# Shaping a minibinder against a glyoxalase-family protein

The starting design is a 65-residue minibinder with four helices. It lays its third helix across the strands of the target, a glyoxalase/bleomycin resistance protein/dioxygenase.

Target sequence: MNKVVHFEIPFDDESRAQKFYQDVFGWQITKFPEMDYYLATTTPSDENMKPKEPGAINGGLLKKDPTGEHPVIVIDVPSVDEHISKVESAGGKTIMPKIQVGDFGLYARVADTEGNVIGIWQTLKAC

Starting design: DDKEREVYRKFLRALEGTKAGEYFRRLLDRARKADEEDAASILIVAATIQSIFMRKNGLYEELRR

Predicted complex (target, then binder):
């Protein structure tokens, strides 16, 4: 089984969205410098941004674009390449091609059979 | 994958001298020091930031070449 580890919520107006989640749900919203991205902390978390509560996840708020007009979950997978193949064989498609983040991991966005955009993430292990 | 690594280097070069680049580098430094499970939370954030920048600056087109 592959677990959900993160979420992304798109906004049109950053101040309006930030206020909503802070006021309604008490989330801690922190702006990333010089970008339209906010860290959304939904529960007390440690210094590495990891939730302390079992089953909780943190996420982000980001500017809407054609690849992400709706909330997106991010699923942890053992291989992005293999899961892209599985997604396409199962009737989904790749929305954003795989990117590499240093030597640390791979990230892609795909669509399921229903047209929902989801993220998939692979942590690369040190050799 | 050499193409993905090359595009990553272009992303890093584009962020040189910016506050966003400094923060991104610090996220990766923290991930390097954390154990694997704890690093994943940091690295997913870094990946999202990189994806946003790449979409905004046309770097996904480089992956298609």
């Amino acid at each position: 089984m592959n677990k959900v580890v993160h979420f992304e919520i798109p906004f049109d107006d950053e101040s309006r969205a930030q206020k909503f989640y802070q006021d309604v749900f008490g989330w801690q919203i922190t702006k990333f410098p010089e970008m339209d991205y906010y860290l959304a902390t939904t529960t007390p978390s440690d210094e590495n941004m990891k939730p302390k509560e079992p089953g909780a996840i943190n996420g982000g708020l980001l500017k809407k674009d054609p690849t992400g007009e709706h909330p997106v979950i991010v699923i942890d997978v053992p291989s992005v390449d293999e899961h892209i193949s599985k997604v396409e064989s199962a009737g989904g498609k790749t929305i954003m091609p795989k990117i590499q983040v240093g030597d640390f991991g791979l990230y892609a966005r795909v669509a399921d059979t229903e047209g929902n955009v989801i993220g998939i993430w692979q942590t690369l292990k040190a050799c | 994958d050499d193409k993905e690594r090359e595009v990553y280097r272009k992303f890093l070069r584009a962020l040189e001298g910016t506050k966003a680049g400094e923060y991104f580098r610090r996220l990766l430094d923290r991930a390097r020091k954390a154990d694997e499970e704890d690093a994943a939370s940091i690295l997913i954030v870094a990946a999202t930031i990189q994806s946003i920048f790449m979409r905004k600056n046309g770097l996904y087109e480089e992956l298609r070449r």

On binder helix 3, L43, I44 and A47 gather around target W121, while T48 hydrogen bonds to target E8. Helix 1 meets the target stretch from K98 to D103, helix 2 reaches the loops carrying target F32 and F104, and helix 4 rests on target M96, P97 and I99.

The structures and binding effects described here are all model predictions, so experiments might show something different. Each trial mutates the best design so far, called the template, and is compared with it.

## Helix 3 and the flanking contacts

Trial 1 makes V45->M. Predicted affinity after this mutation stands about level with that of the template. The valine on helix 3 touches target L39 and M49, and the longer methionine keeps both while reaching target Y37. Binder I52, meanwhile, loses target M35. The extra reach brings no clear benefit, and valine stays.

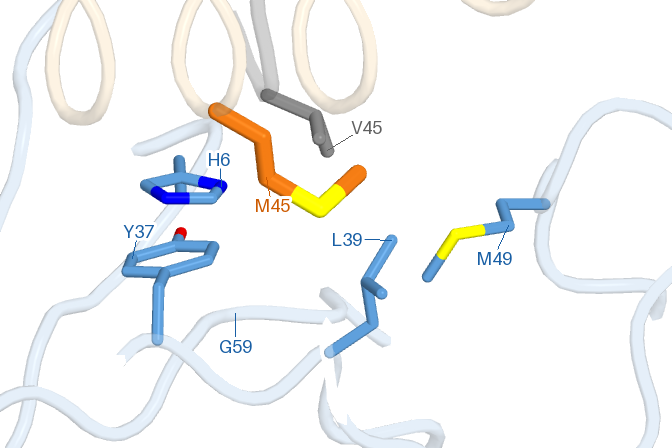
Binder V45->M near target Y37, L39 and M49, with the old side chain gray, the new one orange and target residues blue. In every panel, a dashed line is a polar contact in that particular model; the text follows the consensus of the predictions, so the two can differ.

Trial 2 makes Y8->L. Due to this mutation, the modelled interaction is undermined. The tyrosine on helix 1 lies against target V101 and G102, whereas the leucine variant cannot be placed reliably on the target. A flat ring may cover the exposed backbone around a glycine better than a branched side chain can. Tyrosine stays.

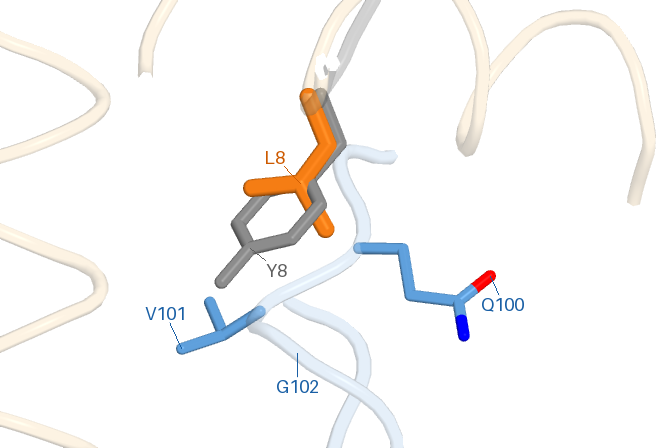
Binder Y8->L beside target Q100, V101 and G102.

Under I42->Q, in trial 3, the binder's predicted affinity hardly moves. Both side chains rest against N48 in a target loop, which suggests that this contact does not require a hydrophobic residue. Elsewhere, binder S41 gains a hydrogen bond to target H6 and binder I44 loses target V5. The template is unchanged.

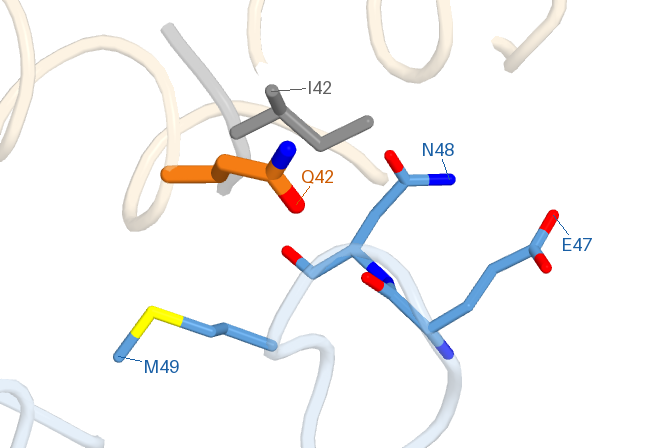
Binder I42->Q beside target E47, N48 and M49.

Trial 4 makes D38->E + Y60->V, which I'd call roughly neutral for predicted binding. At binder position 38, a salt bridge to target K50 gives way to a hydrogen bond to target N48, and the like charge of target D46 remains close. At position 60, valine keeps target M96 and P97 but loses I99, which binder L63 now contacts. These exchanges may offset one another, and neither mutation is kept.

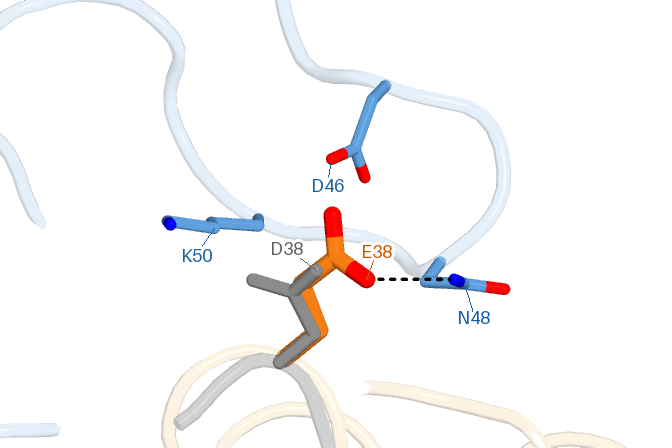
Binder D38->E among target D46, N48 and K50.

Trial 5 makes L28->Y + I42->L. Computed affinity after this pair stands below that of the template. On helix 2, tyrosine retains the leucine's contact with target F104 and adds V101 and G102, while binder position 42 still meets target N48. Binder D1 and R5 lose their salt bridges to target K98 and D103. The new ring may crowd the patch that binder Y8 already occupies, but the two mutations cannot be judged separately here. Both are dropped.

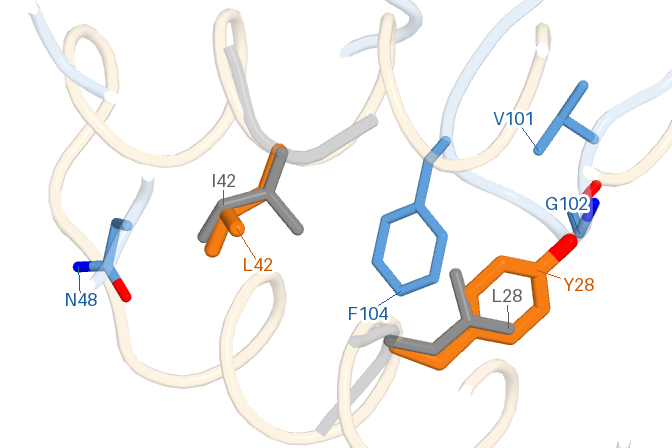
Binder L28->Y + I42->L with target N48, V101, G102 and F104.

## The rim of the interface

Trial 6 makes L63->A, and the predicted interaction is weakened as a result. This helix 4 leucine only grazes target P97, K98 and I99, and alanine makes no lasting contact. Several distant contacts shift too, including the loss of target M49 by binder V45. The direct contacts explain little, though leucine may help hold the binder's own helices in place. It is retained.

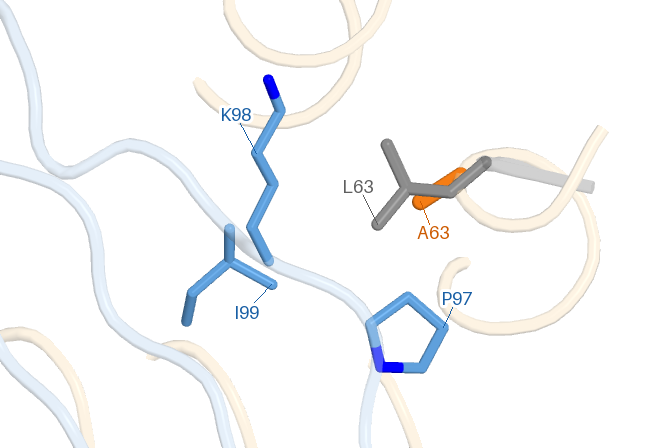
Binder L63->A near target P97, K98 and I99.

Under E37->L, in trial 7, expected affinity stays about where it was. The glutamate near the start of helix 3 just brushes target K50, and leucine finds no consistent partner, so this position appears to contribute little. The salt bridge from binder R5 to target D103 also disappears, without an evident net cost. The mutation is not carried forward.

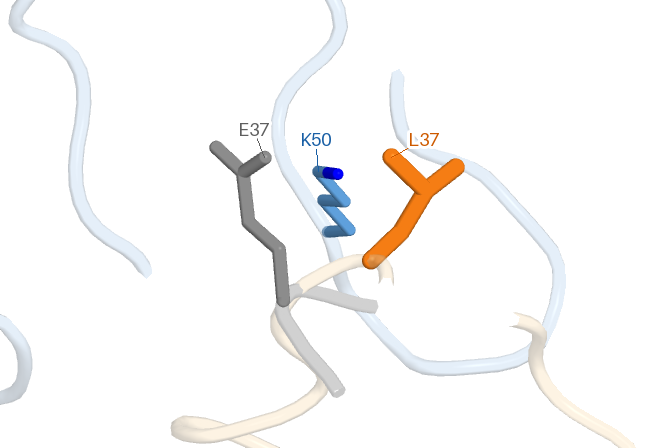
Binder E37->L near target K50.

## The target's strands and neighbouring loops

Trial 8 makes A47->E, which I'd call a loser for predicted binding. The binder's alanine sits against target Y107 and W121, and with glutamate no dependable binding arrangement emerges. The likely problem is lack of room beside the two rings, perhaps compounded by the cost of burying a charge. Alanine stays.

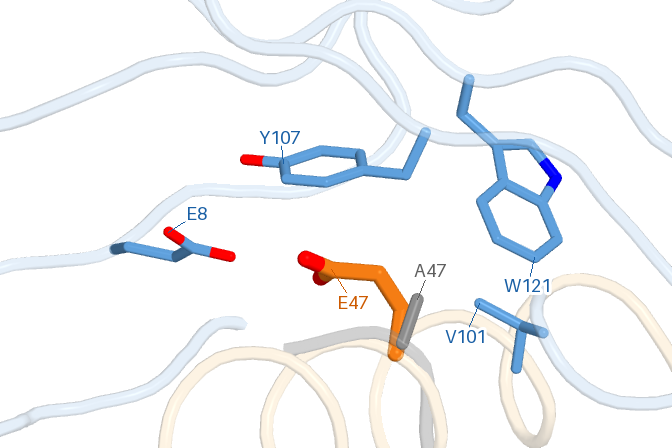
Binder A47->E among target E8, V101, Y107 and W121.

Trial 9 makes Y8->F + S41->N. Predicted affinity after these mutations stands above that of the template. Phenylalanine covers target V101 and G102 as tyrosine does, which fits the idea that the ring matters more than its hydroxyl. Asparagine, a larger polar residue, keeps the serine's contacts with target M49 and K50, and binder E4 gains target Q100. Such similar contacts do not reveal which mutation helps. Both enter the new template.

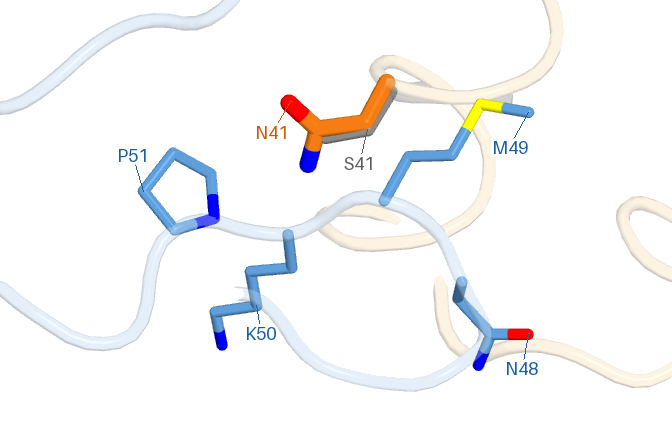
Binder S41->N beside target N48, M49, K50 and P51.

Trial 10 repeats V45->M on this template. Due to the mutation, the computed interaction is undermined. Methionine again adds target Y37 to the valine's contacts with L39 and M49, so the contacts do not explain why the result differs from trial 1. Binder N41, one helical turn away, may leave less room for a long side chain. Valine stays, and the lesson is that a mutation's effect can depend on its background.

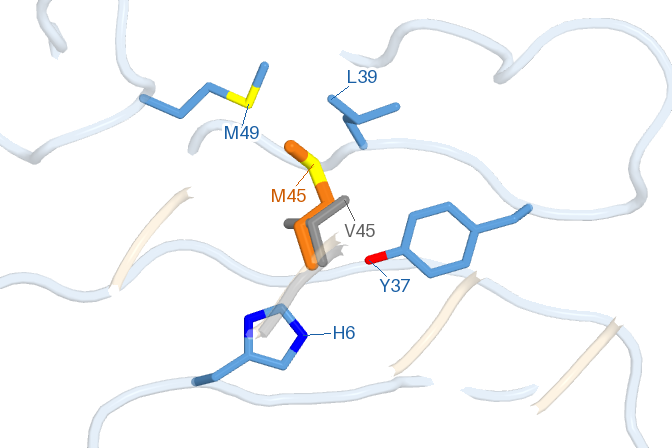
Binder V45->M among target H6, Y37, L39 and M49.

Under Y23->P + A47->R, in trial 11, modelled affinity moves sharply downward. In the template, binder Y23 leans on target F32 and P33, and binder A47 on target Y107 and W121. The variant has no trustworthy placement. Proline lacks the backbone hydrogen that a helix uses for bonding, and arginine is probably too large for the alanine's site. Either could be responsible, and neither is kept.

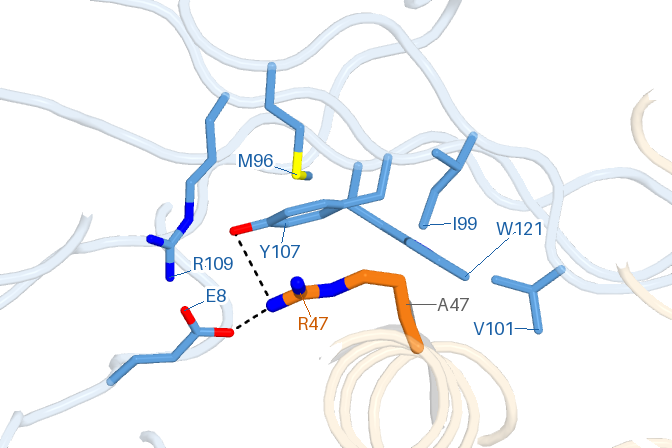
Binder A47->R with target residues including E8, Y107, R109 and W121.

Trial 12 makes F8->Q + Y60->W. I'd call this pair a heavy loser for predicted binding. The bound arrangement becomes too uncertain for new contacts to be read. Glutamine removes the ring that covers target V101 and G102, as leucine does in trial 2, while tryptophan adds bulk where the tyrosine meets target M96, P97 and I99. Losing the ring is a plausible cause, but tryptophan may share the blame. The template stands.

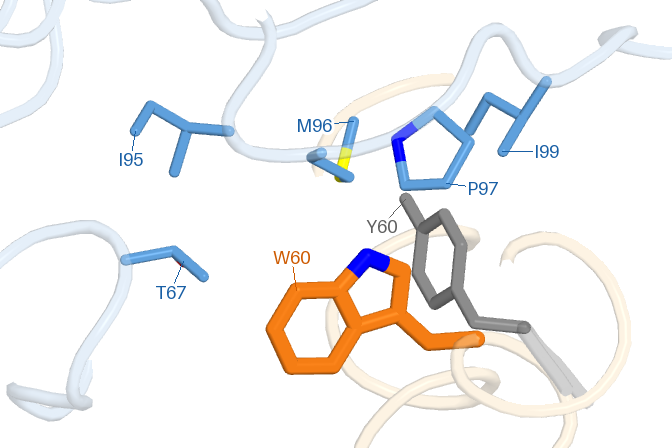
Binder Y60->W near target T67, I95, M96, P97 and I99.

Trial 13 makes R5->A + Y23->L. Expected affinity afterward is about level with the template's. Alanine gives up the arginine's salt bridge to target D103 and scarcely reaches Q100, and binder D1 loses both its bridge to target K98 and its proximity to the like-charged D81. Leucine preserves the tyrosine's contacts with target F32 and P33. These outer salt bridges seem dispensable, as does the ring at binder position 23, but the pair is not adopted.

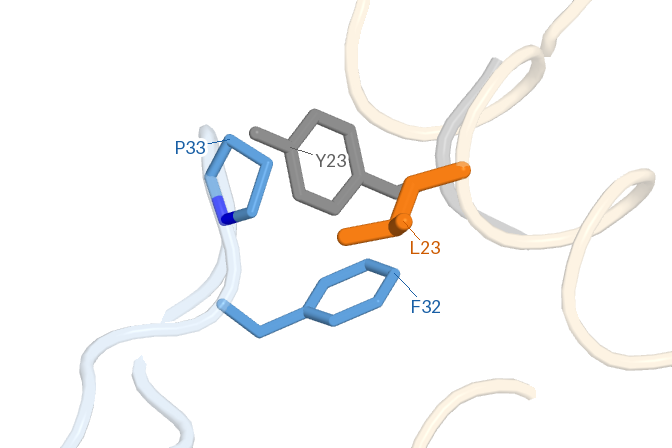
Binder Y23->L beside target F32 and P33.

Due to A47->W, in trial 14, the predicted interaction is severely undermined. Where alanine fits against target Y107 and W121, tryptophan leaves the binder without a credible docked position. Acidic, basic and aromatic replacements have now all fared poorly, the basic one as part of a pair. Their common feature is size, which suggests that the helix lies too close to the target here for a large side chain. Alanine remains.

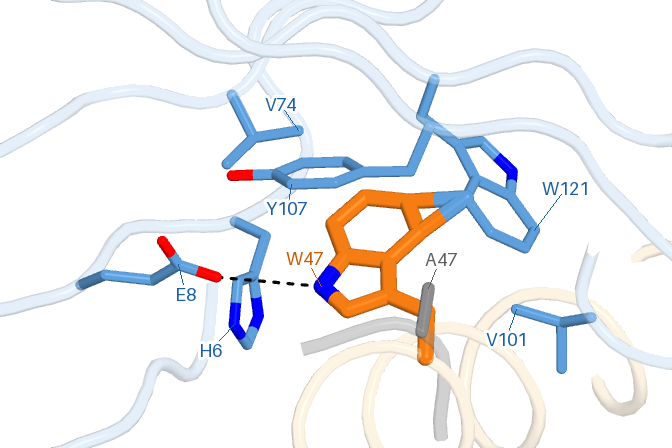
Binder A47->W with target residues including H6, V74, Y107 and W121.

Under A40->I, in trial 15, the binder's computed affinity moves upward. Alanine only skims target W121 and T123, whereas isoleucine packs against V5, D76 and W121 on the target's strands. Binder I44 also gains target V74, while binder R5 and D38 shed some outer contacts. The larger hydrophobic side chain probably fills space that alanine leaves empty, in contrast to binder position 47 on the same helix. The mutation joins the template.

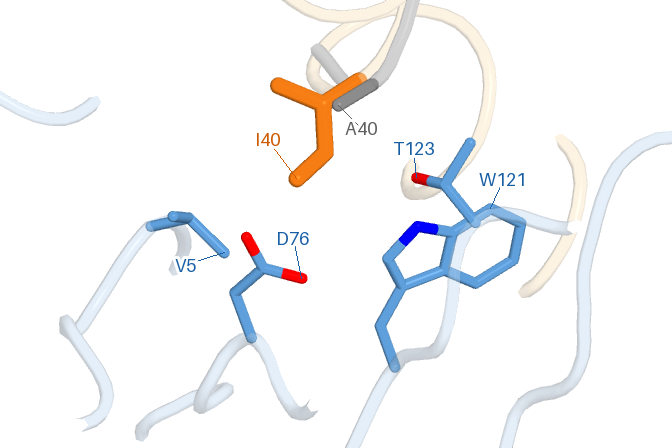
Binder A40->I among target V5, D76, W121 and T123.

## Around the target's F32 loop

Trial 16 makes I49->T, which I'd call a winner for predicted binding. Threonine keeps the isoleucine's contacts with target F32, M35 and Y37 while being smaller and more polar. Binder Y23 now reaches target L39, binder V45 reaches target F32, and binder N41 hydrogen bonds to target H6. Binder R30 and I52 lose their packing against target N48 and Y37, respectively. Trimming this side chain may let its neighbours settle more closely, and it is carried forward.

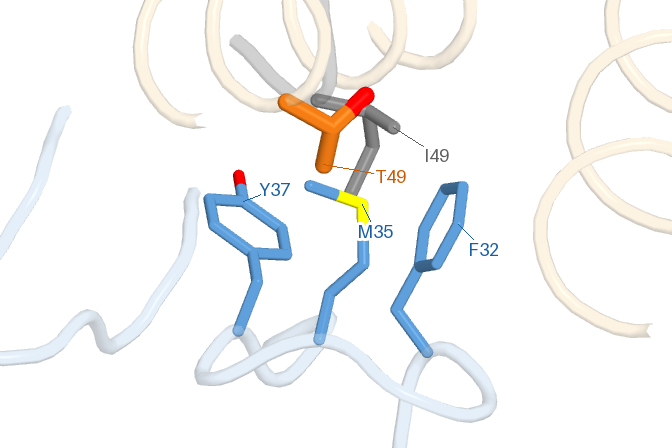
Binder I49->T beside target F32, M35 and Y37.

Trial 17 makes A20->F. Predicted affinity after this mutation stands far below that of the template. The backbone hydrogen bond to target E34 survives, and the ring adds contacts with target F32 and M35. Binder L27 also gains target F32, but binder F24 loses it, and binder Y23 and V45 both lose target L39. The ring may act as a wedge, making its own contacts at the expense of the surrounding fit. Alanine stays.

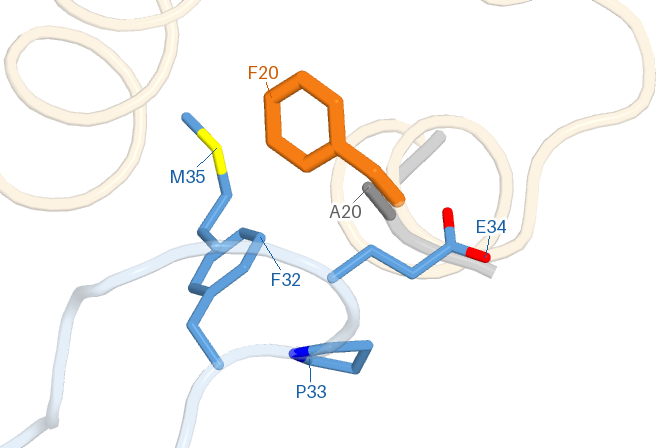
Binder A20->F beside target F32, P33, E34 and M35.

## The interface as a whole

The best design overall is the template from trial 16, carrying Y8->F + A40->I + S41->N + I49->T. It is predicted to bind far better than the starting design, and its interface is modelled with confidence.

Final design: DDKEREVFRKFLRALEGTKAGEYFRRLLDRARKADEEDAINILIVAATTQSIFMRKNGLYEELRR

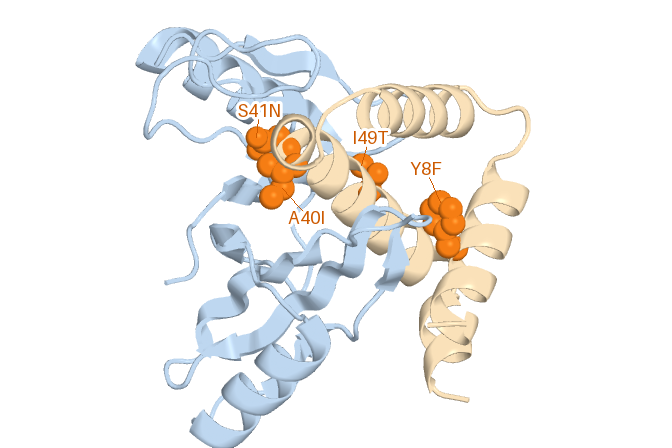
The whole final complex, with the target pale blue, the binder pale orange and the side chains that differ from the start as orange spheres.

The predictions favor a binder whose helix 3 fits closely against the target's strands. Hydrophobic binder residues I40, L43 and I44 surround target W121, with a small alanine at position 47. Polar side chains suit positions with partners, as binder N41 has in target H6 and the V5 backbone, and binder T48 in target E8. Toward the target's F32 loop, the preference is for compact binder residues: alanine at 20, valine at 45 and threonine at 49.

On the flanks, the predictions favor an aromatic ring at binder position 8, over target V101 and G102, and leucine rather than alanine at 63. Binder positions 5, 37 and 42 appear more forgiving. The changes to avoid are adding bulk at 20 or 47, removing the ring at 8 and, probably, putting proline into helix 2.